Nanobody substitutions against an archaeal ParE toxin

The nanobody covers a surface of ParE made up of the N-terminal strand, the helices that follow it and a patch of sheet from later in the chain. The strand carries acidic side chains, the helices present both charged and nonpolar ones, and the sheet patch is largely aromatic. ParE is the toxin of the type II toxin-antitoxin system parDE. All structures and binding effects described here are computed, and none has been measured.

Target sequence: MFDFDLSDELREWVRSSKDKALVERVKKKIGEIVSRDEETIDGYKNLRKPLEEFKRVHIGNFVLTFRVYKEKRFVFFHSLRHHDEAYRL

Starting nanobody (VHH): QVQLVESGGGLVQAGGSLRLSCAASGNLERLSGMGWYRQTPGSQRELVATIMAIVGVFAGNTNYVDSVKGRFTISGDNAKNTVYLQMSSLKPEDTAVYYCNLRASRSRRPETYDYWGQGTQVTVSS

In silico complex, binder last:
Amino acid sequence: MFDFDLSDELREWVRSSKDKALVERVKKKIGEIVSRDEETIDGYKNLRKPLEEFKRVHIGNFVLTFRVYKEKRFVFFHSLRHHDEAYRL
Amino acid sequence: QVQLVESGGGLVQAGGSLRLSCAASGNLERLSGMGWYRQTPGSQRELVATIMAIVGVFAGNTNYVDSVKGRFTISGDNAKNTVYLQMSSLKPEDTAVYYCNLRASRSRRPETYDYWGQGTQVTVSS
Repeated sequence: MFDFDLSDELREWVRSSKDKALVERVKKKIGEIVSRDEETIDGYKNLRKPLEEFKRVHIGNFVLTFRVYKEKRFVFFHSLRHHDEAYRL
Repeated sequence: QVQLVESGGGLVQAGGSLRLSCAASGNLERLSGMGWYRQTPGSQRELVATIMAIVGVFAGNTNYVDSVKGRFTISGDNAKNTVYLQMSSLKPEDTAVYYCNLRASRSRRPETYDYWGQGTQVTVSS
């Protein structure tokens, strides 16, 4: 399994969101991502330039954005954004 | 700034069961996982079982070394910040010192820290 951390924004959202079903779906997706091996984790799609170092997955109408540091076997989960706003940093 | 308190080791006959406990306290803000490792004299510590934590809550994501799959179960109690290792069908080769481990991440760095308990002896007689 990969080690991981969440951005402060994501951590607060997990604590405080009223949409508990979405929170559980996000936690489940995080678990799936960090359980990949070094080969299969590369299968997640990247964002477009100039953000191509980030990967993303869809959770309903939302996009979870994360970065993989393979050398350290570490994943950093950056943000959860609505599909229409996912490419705004 | 993290403290780990282990309990539940001891002497048991082959085929028997034990439950290990590890209670965590201190700054657990960036806790990402807990687990159990074991060590025999002259060997490196071996991973036994891990459980993932997301924002201070134990998730169902667990991992086991092959030699204990189907016999050992790791679980967490969020209210107590405690993990358990339920060991069943114990074999003499399970004899070791069992160490509780806690992993925590650093803010804005792709790095983790390991915290270790003092260890608890498990001895399985044939």

Residues are numbered sequentially along each chain, with no antibody numbering scheme. In the starting model, CDR1 reaches the target's F4, D5 and D8, CDR2 lies against M1, F4 and the helices, and CDR3 spans D3, D5 and the patch around F74. Each mutant is made from and compared with the parent, meaning the best design up to that point. Substitutions always refer to the nanobody.

Mutant 1. S105F, in CDR3, is a large predicted loss. The parent's serine sits against the target's D5 and hydrogen bonds to it, whereas the mutant cannot be placed on the target with confidence. Phenylalanine has no hydroxyl to offer the carboxylate and needs much more room, and either could account for the result. The serine stays.

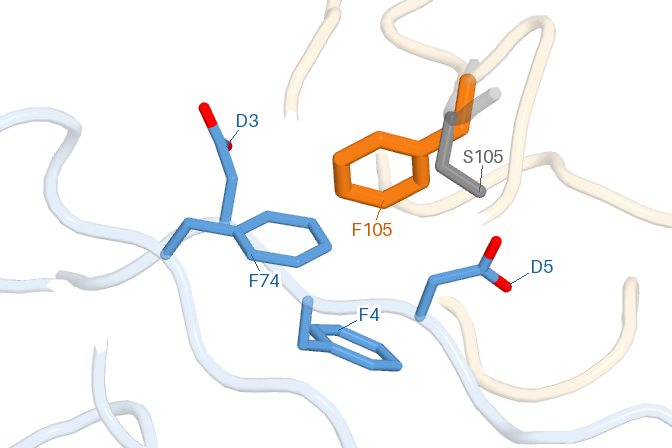
S105F is shown with the old side chain in gray, the new one in orange and the target's D3, F4, D5 and F74 in blue. Each close-up shows one of several predicted models, with close polar atoms joined by dashes; only those that persist from model to model count as bonds in the text.

Mutant 2. V55D, in CDR2, is predicted to weaken binding. Valine rests against the target's R11 and V14. Aspartate stays against R11 and forms salt bridges with R11 and R15, but it gives up V14, and the binder's M52 loses touch with the target's M1. Exposed salt bridges compete with water, so they may not repay the loss of nonpolar contact here. The parent keeps valine.

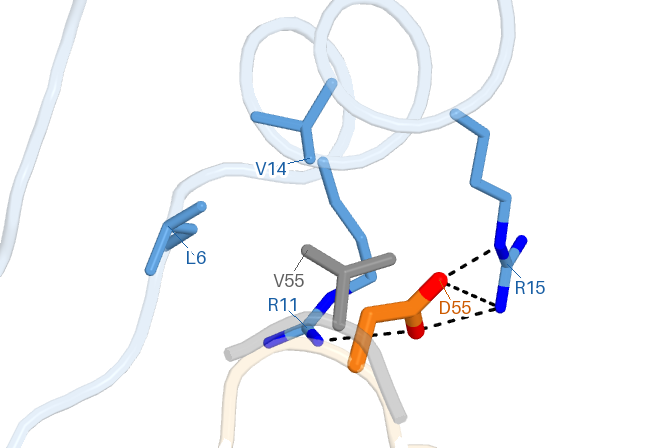
V55D is shown beside the target's L6, R11, V14 and R15.

Mutant 3. E29D/R30L/I54L/R109V ranks far worse and is discarded. In the parent, R30 of CDR1 forms salt bridges with the target's D5 and D8, despite lying near the positive R11, and I54 of CDR2 fits against the target's F4, K27 and I30. E29 in CDR1 and R109 in CDR3 only graze the surface. Leucine cannot replace the charge at position 30 and changes the branching at position 54. Both are plausible causes, but the mutant has no reliable binding geometry and the substitutions cannot be separated.

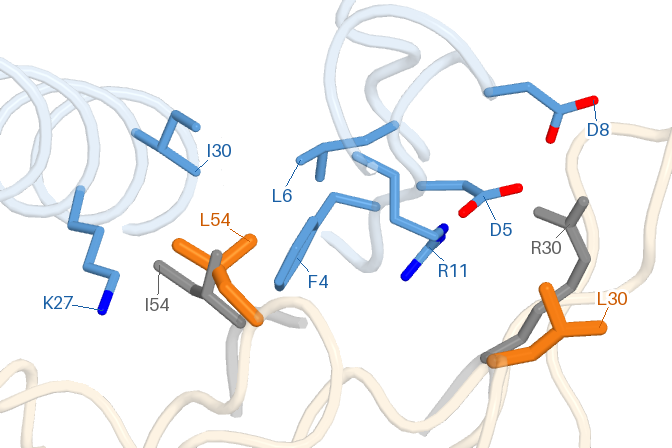
I54L and R30L are shown among the target's F4, D5, D8, R11, K27 and I30.

Mutant 4. S105I is predicted to be severely damaging, and the parent again retains serine. The hydroxyl that bonds to the target's D5 is gone, and the modelled complex becomes uncertain. Since an aliphatic side chain fares as poorly as an aromatic one, the position appears to need something small, polar or both.

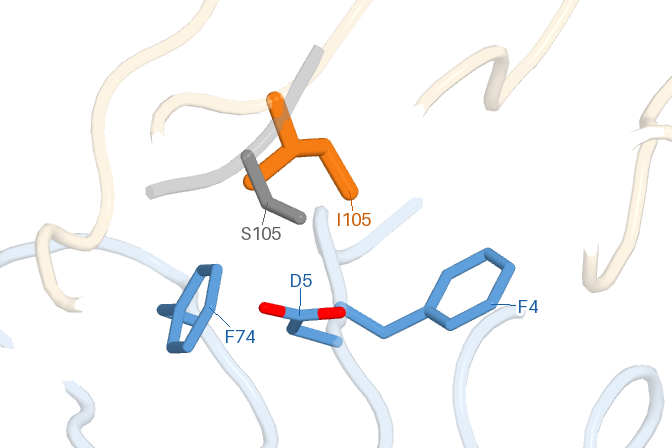
S105I is shown next to the target's F4, D5 and F74.

Mutant 5. I54Y/R106T gives a large predicted loss and is not kept. The parent's I54 occupies the space by the target's F4, K27 and I30, while R106 in CDR3 only brushes D5. A rigid tyrosine ring may not fit where isoleucine does, and threonine removes a positive charge near the acidic strand. No dependable pose emerges to distinguish these explanations.

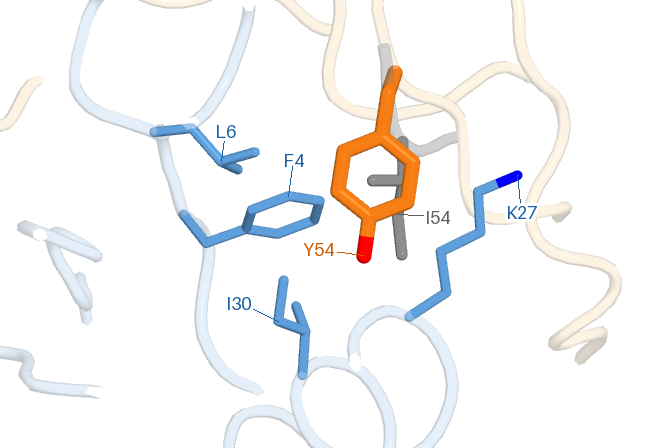
I54Y is shown with the target's F4, L6, K27 and I30.

Mutant 6. S32K/A53K/P110Y/T112R, which spans all three CDRs, ranks far below the parent and is dropped. Before substitution, S32 lies against the target's F4 and A53 is at its edge. P110 covers the target's Y69, K72 and F74, and T112 touches F74 and hydrogen bonds to D3. Every replacement is larger, and the lysines bring charge near a phenyl ring. Crowding is a reasonable guess, although the mutant's position on the target is too uncertain to show it.

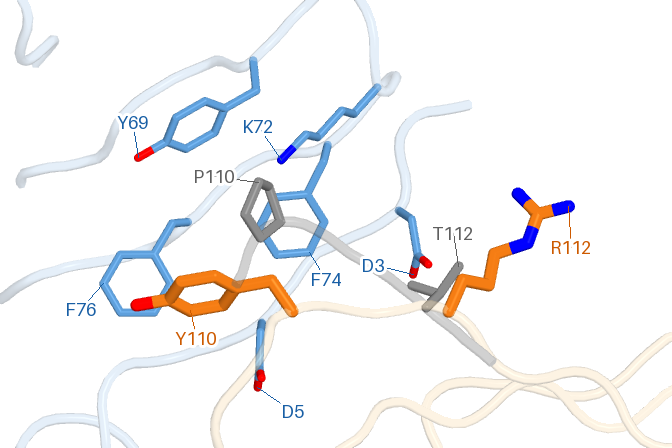
P110Y and T112R are shown near the target's D3, D5, Y69, K72, F74 and F76.

Mutant 7. P110Q, in CDR3, is predicted to be tolerated, with no clear change in rank. Glutamine preserves proline's contact with the target's Y69 and F74 and hydrogen bonds to K72. Meanwhile the binder's E111 loses its salt bridge to K72, and M52 loses contact with the target's M1. These changes may roughly cancel, and the proline ring is evidently dispensable in the model. The parent is unchanged.

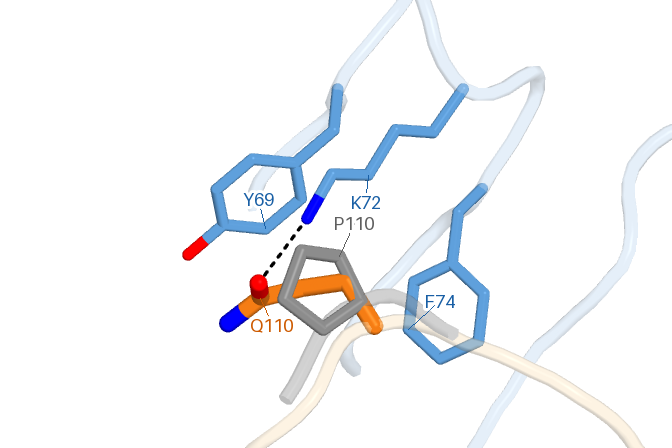
P110Q is shown against the target's Y69, K72 and F74.

Mutant 8. E29D/R103Y/S107D/P110L is predicted to weaken binding and is set aside. D29 gains a backbone hydrogen bond with the target's R11, and L110 extends proline's footprint to F76. However, tyrosine at position 103 of CDR3 makes no lasting contact where arginine paired with the target's D3, and the binder's E111 no longer pairs with K72. D107 also brings a negative charge near the target's D8, where serine made no regular contact. Poorer charge matching probably outweighs the added packing.

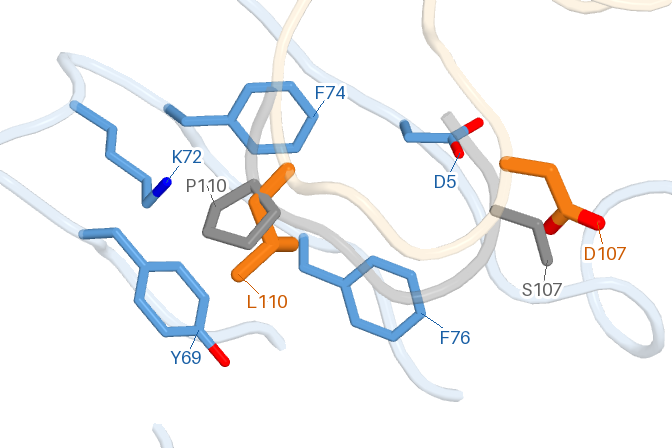
P110L and S107D are shown with the target's D5, Y69, K72, F74 and F76.

Mutant 9. A53V, in CDR2, is a predicted gain and becomes the parent. Like alanine, valine only skims the target's F4, so direct contact does not explain the result. Elsewhere, the binder's R30 gains a hydrogen bond to the backbone of the target's L6. The branched side chain may help set the shape of the neighboring loops.

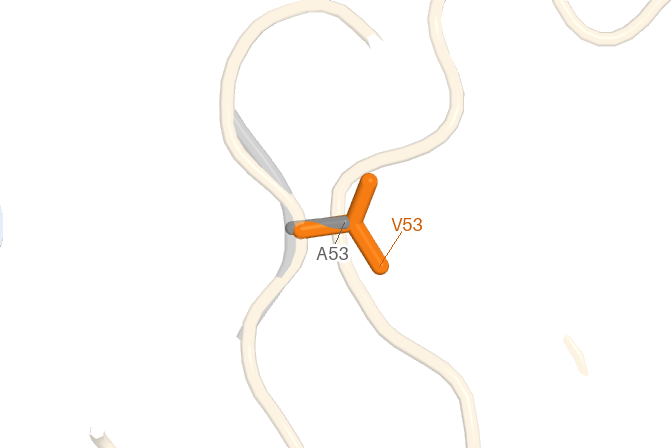
A53V is shown with no target residue close enough to be drawn.

Mutant 10. V53I ranks worse, so valine remains. Contact with the target's F4 is still marginal, and the differences lie elsewhere. The binder's E29 gains a salt bridge with the target's R15, but R30 loses its bond to the L6 backbone, V55 leaves R15 and S105 leaves F74. Position 53 seems to have a narrow size preference, with even an extra methylene disturbing the surrounding loops.

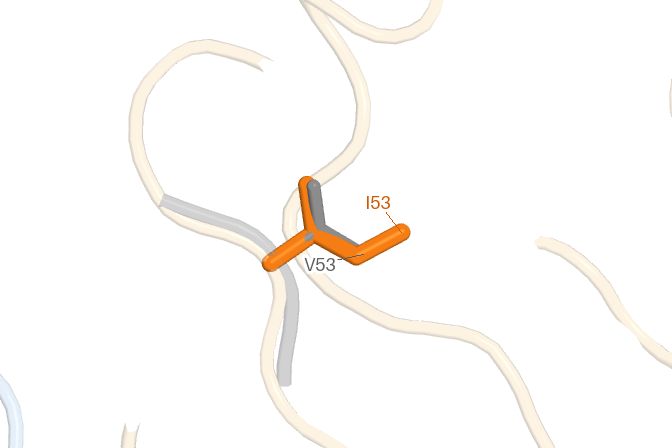
V53I is shown without target residues, as none lies near enough.

Mutant 11. V57D/P110V is predicted to strengthen binding, and both substitutions are carried forward. In CDR2, valine at 57 hardly reaches the target's K27, whereas aspartate forms a salt bridge with it, at the price of lying near the negative E24. In CDR3, V110 covers the target's Y69, K72 and F74, where this parent's proline meets only the aromatic rings. The binder's E111 loses its salt bridge with K72. The new charge pair and the nonpolar cover could each help, and neither is tested alone.

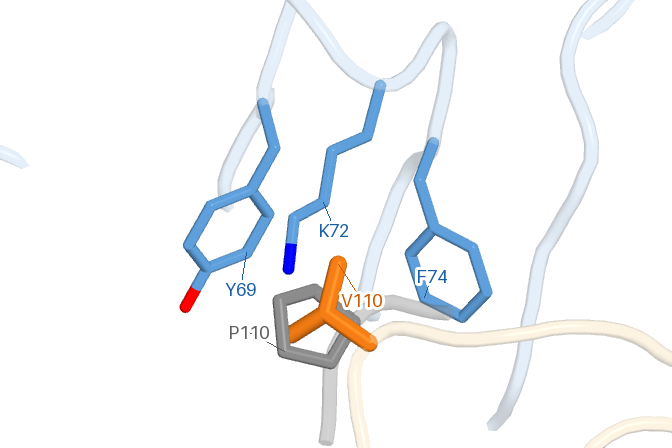
P110V is shown beside the target's Y69, K72 and F74.

Mutant 12. V55I/R103K/S107Y/R108W is a large predicted loss and is not retained. I55 adds the target's L6 to valine's contacts with R11, V14 and R15. Y107, replacing a peripheral serine, reaches the target's F76 and makes a backbone hydrogen bond with D5. Position 108 stays clear of the target with either side chain. The binder's R109 gains a backbone hydrogen bond with K72. Against these additions, K103 fails to reproduce arginine's salt bridge with the target's D3, and S105 trades its hydrogen bond to D5 for one to the F4 backbone. Losing these bonds to the acidic strand may matter more than the extra contact.

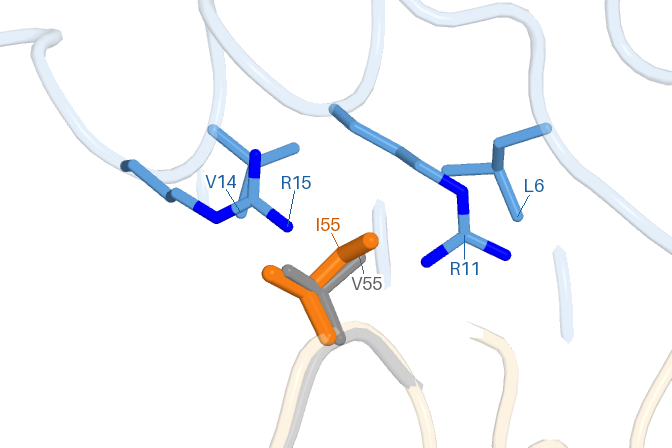
V55I is shown with the target's L6, R11, V14 and R15.

Mutant 13. S32V/M52V/E111S/T112V is predicted to be advantageous and becomes the parent. V32 offers the target's F4 a more nonpolar neighbor than serine. V52 retains methionine's contacts with M1, F4 and V34 but not G31, and the binder's framework residue N63 now meets M1. V112 still touches the target's D3, without threonine's hydrogen bond or its contact with F74. Position 111 stays peripheral but sheds a negative charge. The binder's R30 loses its L6 backbone bond and its packing against R11, which shows that the L6 bond is not required for a better rank. Compact nonpolar side chains around F4 may be the benefit, though the contacts do not settle it.

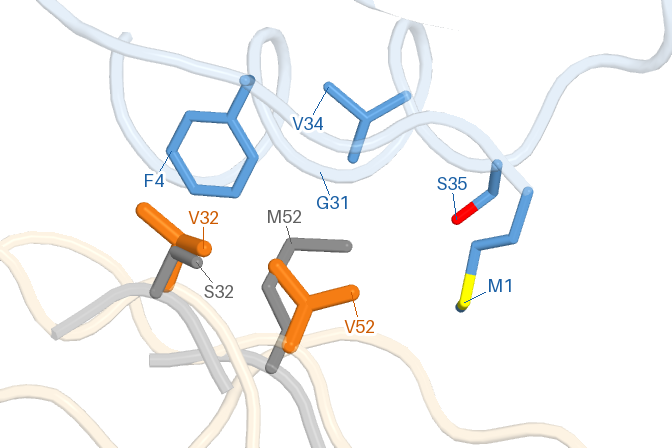
M52V and S32V are shown with the target's M1, F4, G31, V34 and S35.

Mutant 14. With D57S/R103N, binding is predicted to weaken, and the parent stands. Serine at 57 avoids the like charge of the target's E24 but reduces the K27 salt bridge to a hydrogen bond. Asparagine at 103 scarcely reaches the target's D3, arginine's salt bridge partner. Neutral polar groups seem to be poor replacements for at least one of these charges.

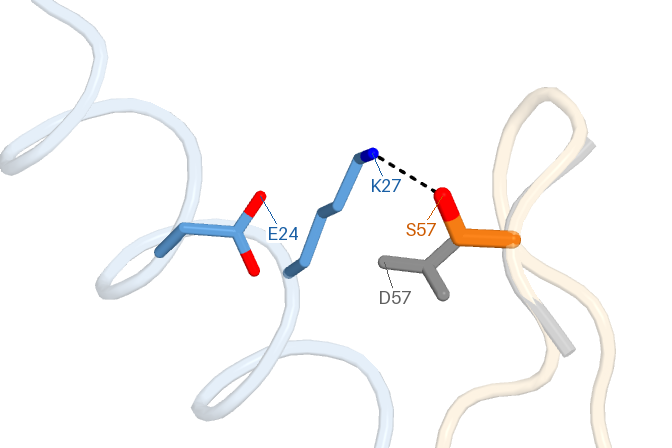
D57S is shown near the target's E24 and K27.

Mutant 15. L31V/S107R ranks better, and both substitutions pass into the parent. Position 31 in CDR1 has no consistent target contact before or after. At 107, arginine forms a salt bridge with the target's D8, which serine did not engage, and the binder's framework residue N61 gains a hydrogen bond to the backbone of the target's G31. The new charge pair is the likelier explanation, and it agrees with the predicted loss in the mutant carrying aspartate here. An indirect contribution from V31 remains possible.

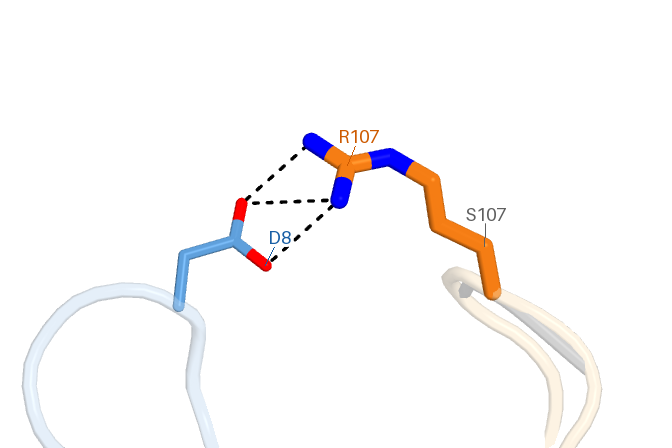
S107R is shown with the target's D8.

Mutant 16. T50E/V110I is predicted to be neutral and is not adopted. Glutamate at 50 in CDR2 lies against the target's M1, which threonine only grazes. Isoleucine at 110 covers the same Y69, K72 and F74 as valine. The longer side chains appear to be accommodated without adding anything useful.

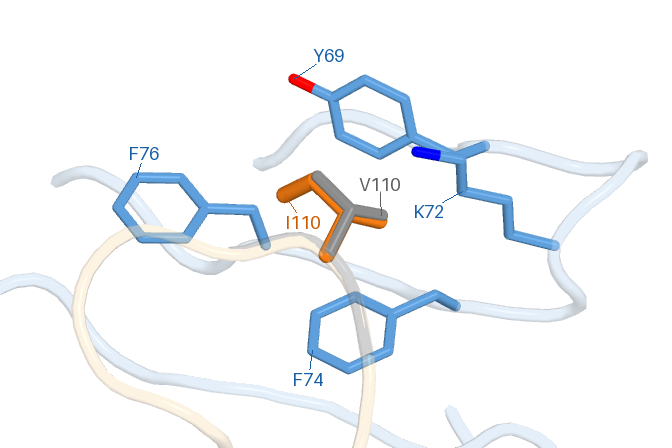
V110I is shown against the target's Y69, K72, F74 and F76.

Mutant 17. R109V/V112Y, both in CDR3, is predicted to weaken binding sharply, so the parent is kept. Position 109 loses its slight contact with the target's F74, and tyrosine at 112 touches D3 just as valine does. The binder's V110 comes away from the target's Y69, while I54 gains contact with F4. Added bulk or lost positive charge may shift CDR3, but these modest contact changes do not explain so large an effect.

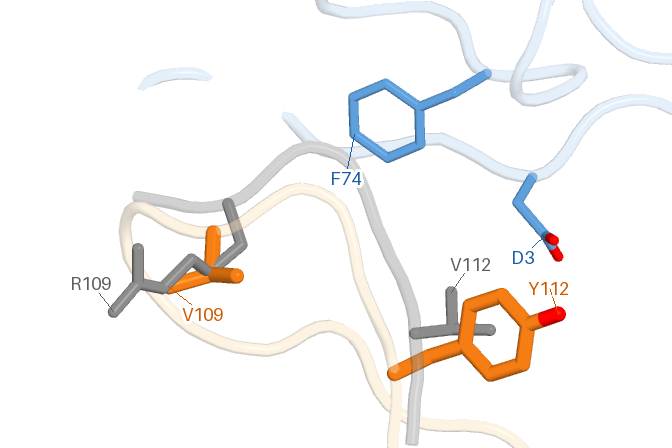
V112Y and R109V are shown near the target's D3 and F74.

Mutant 18. A104K, in CDR3, leaves the rank essentially unchanged and is not carried forward. Neither side chain engages the target, and the binder's E29 loses a backbone hydrogen bond with the target's R11. A positive charge in this loop seems to offer little without an acidic partner in reach.

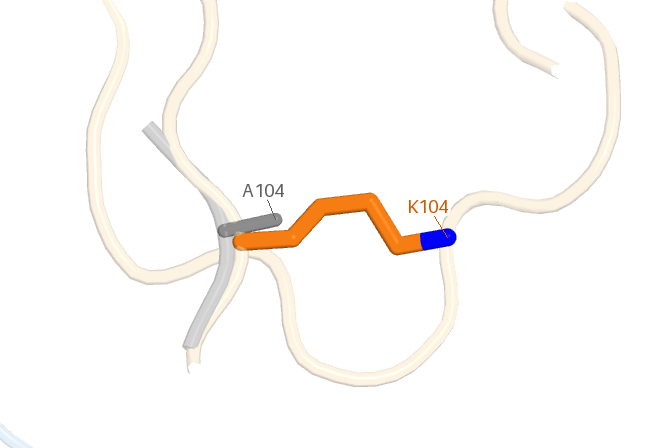
A104K is shown with no target residue within drawing distance.

The best design overall is mutant 15, which carries L31V/S32V/M52V/A53V/V57D/S107R/P110V/E111S/T112V. It ranks far better than the starting nanobody, and its interface is predicted with confidence.

Final sequence: QVQLVESGGGLVQAGGSLRLSCAASGNLERVVGMGWYRQTPGSQRELVATIVVIVGDFAGNTNYVDSVKGRFTISGDNAKNTVYLQMSSLKPEDTAVYYCNLRASRRRRVSVYDYWGQGTQVTVSS

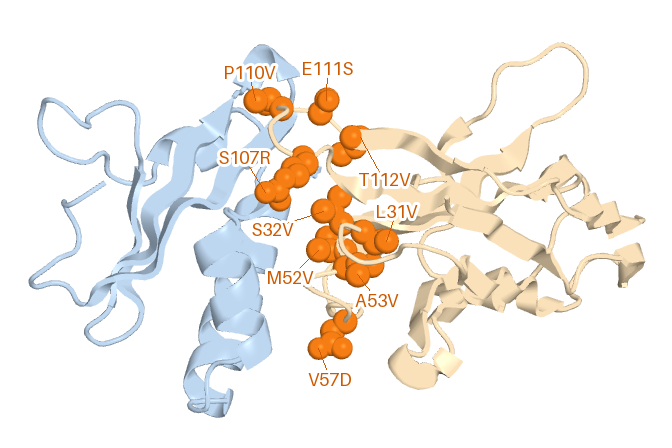
The final complex is shown with the target in pale blue, the binder in pale orange and the side chains that differ from the start as orange spheres.

The predictions favor a binder that meets the target's acidic stretch with well-placed arginines and a small hydroxyl group. R103 pairs with D3, R30 with D5 and R107 with D8, while S105 hydrogen bonds to D5. The evidence for serine at 105 comes from single substitutions. The arginines are supported only by combined ones, although every mutant that replaces R103 ranks worse, even the one with lysine.

Around this polar core, the models favor compact nonpolar side chains: V32 and V52 by the target's F4, V52 also by M1 and V34, I54 by K27 and I30, and V55 by V14. Valine is the best of the residues compared singly at 53, probably for loop shape. D57 supplies a negative partner for the target's K27, and the framework's N61 and N63 add contact with G31, S35 and M1. Position 110 covers the target's Y69, K72 and F74 and is comparatively permissive, with proline, glutamine, valine and isoleucine all tolerated.

The predictions argue most directly against larger nonpolar residues at 105, aspartate at 55 and growth beyond valine at 53. With less certainty, they disfavor removing the arginines at 30, 103 and 109, placing an acid near the target's D8, and putting bulky residues at 54 or 112. Extra contacts are not enough in these models when they come at the expense of the bonds to the target's D3 and D5.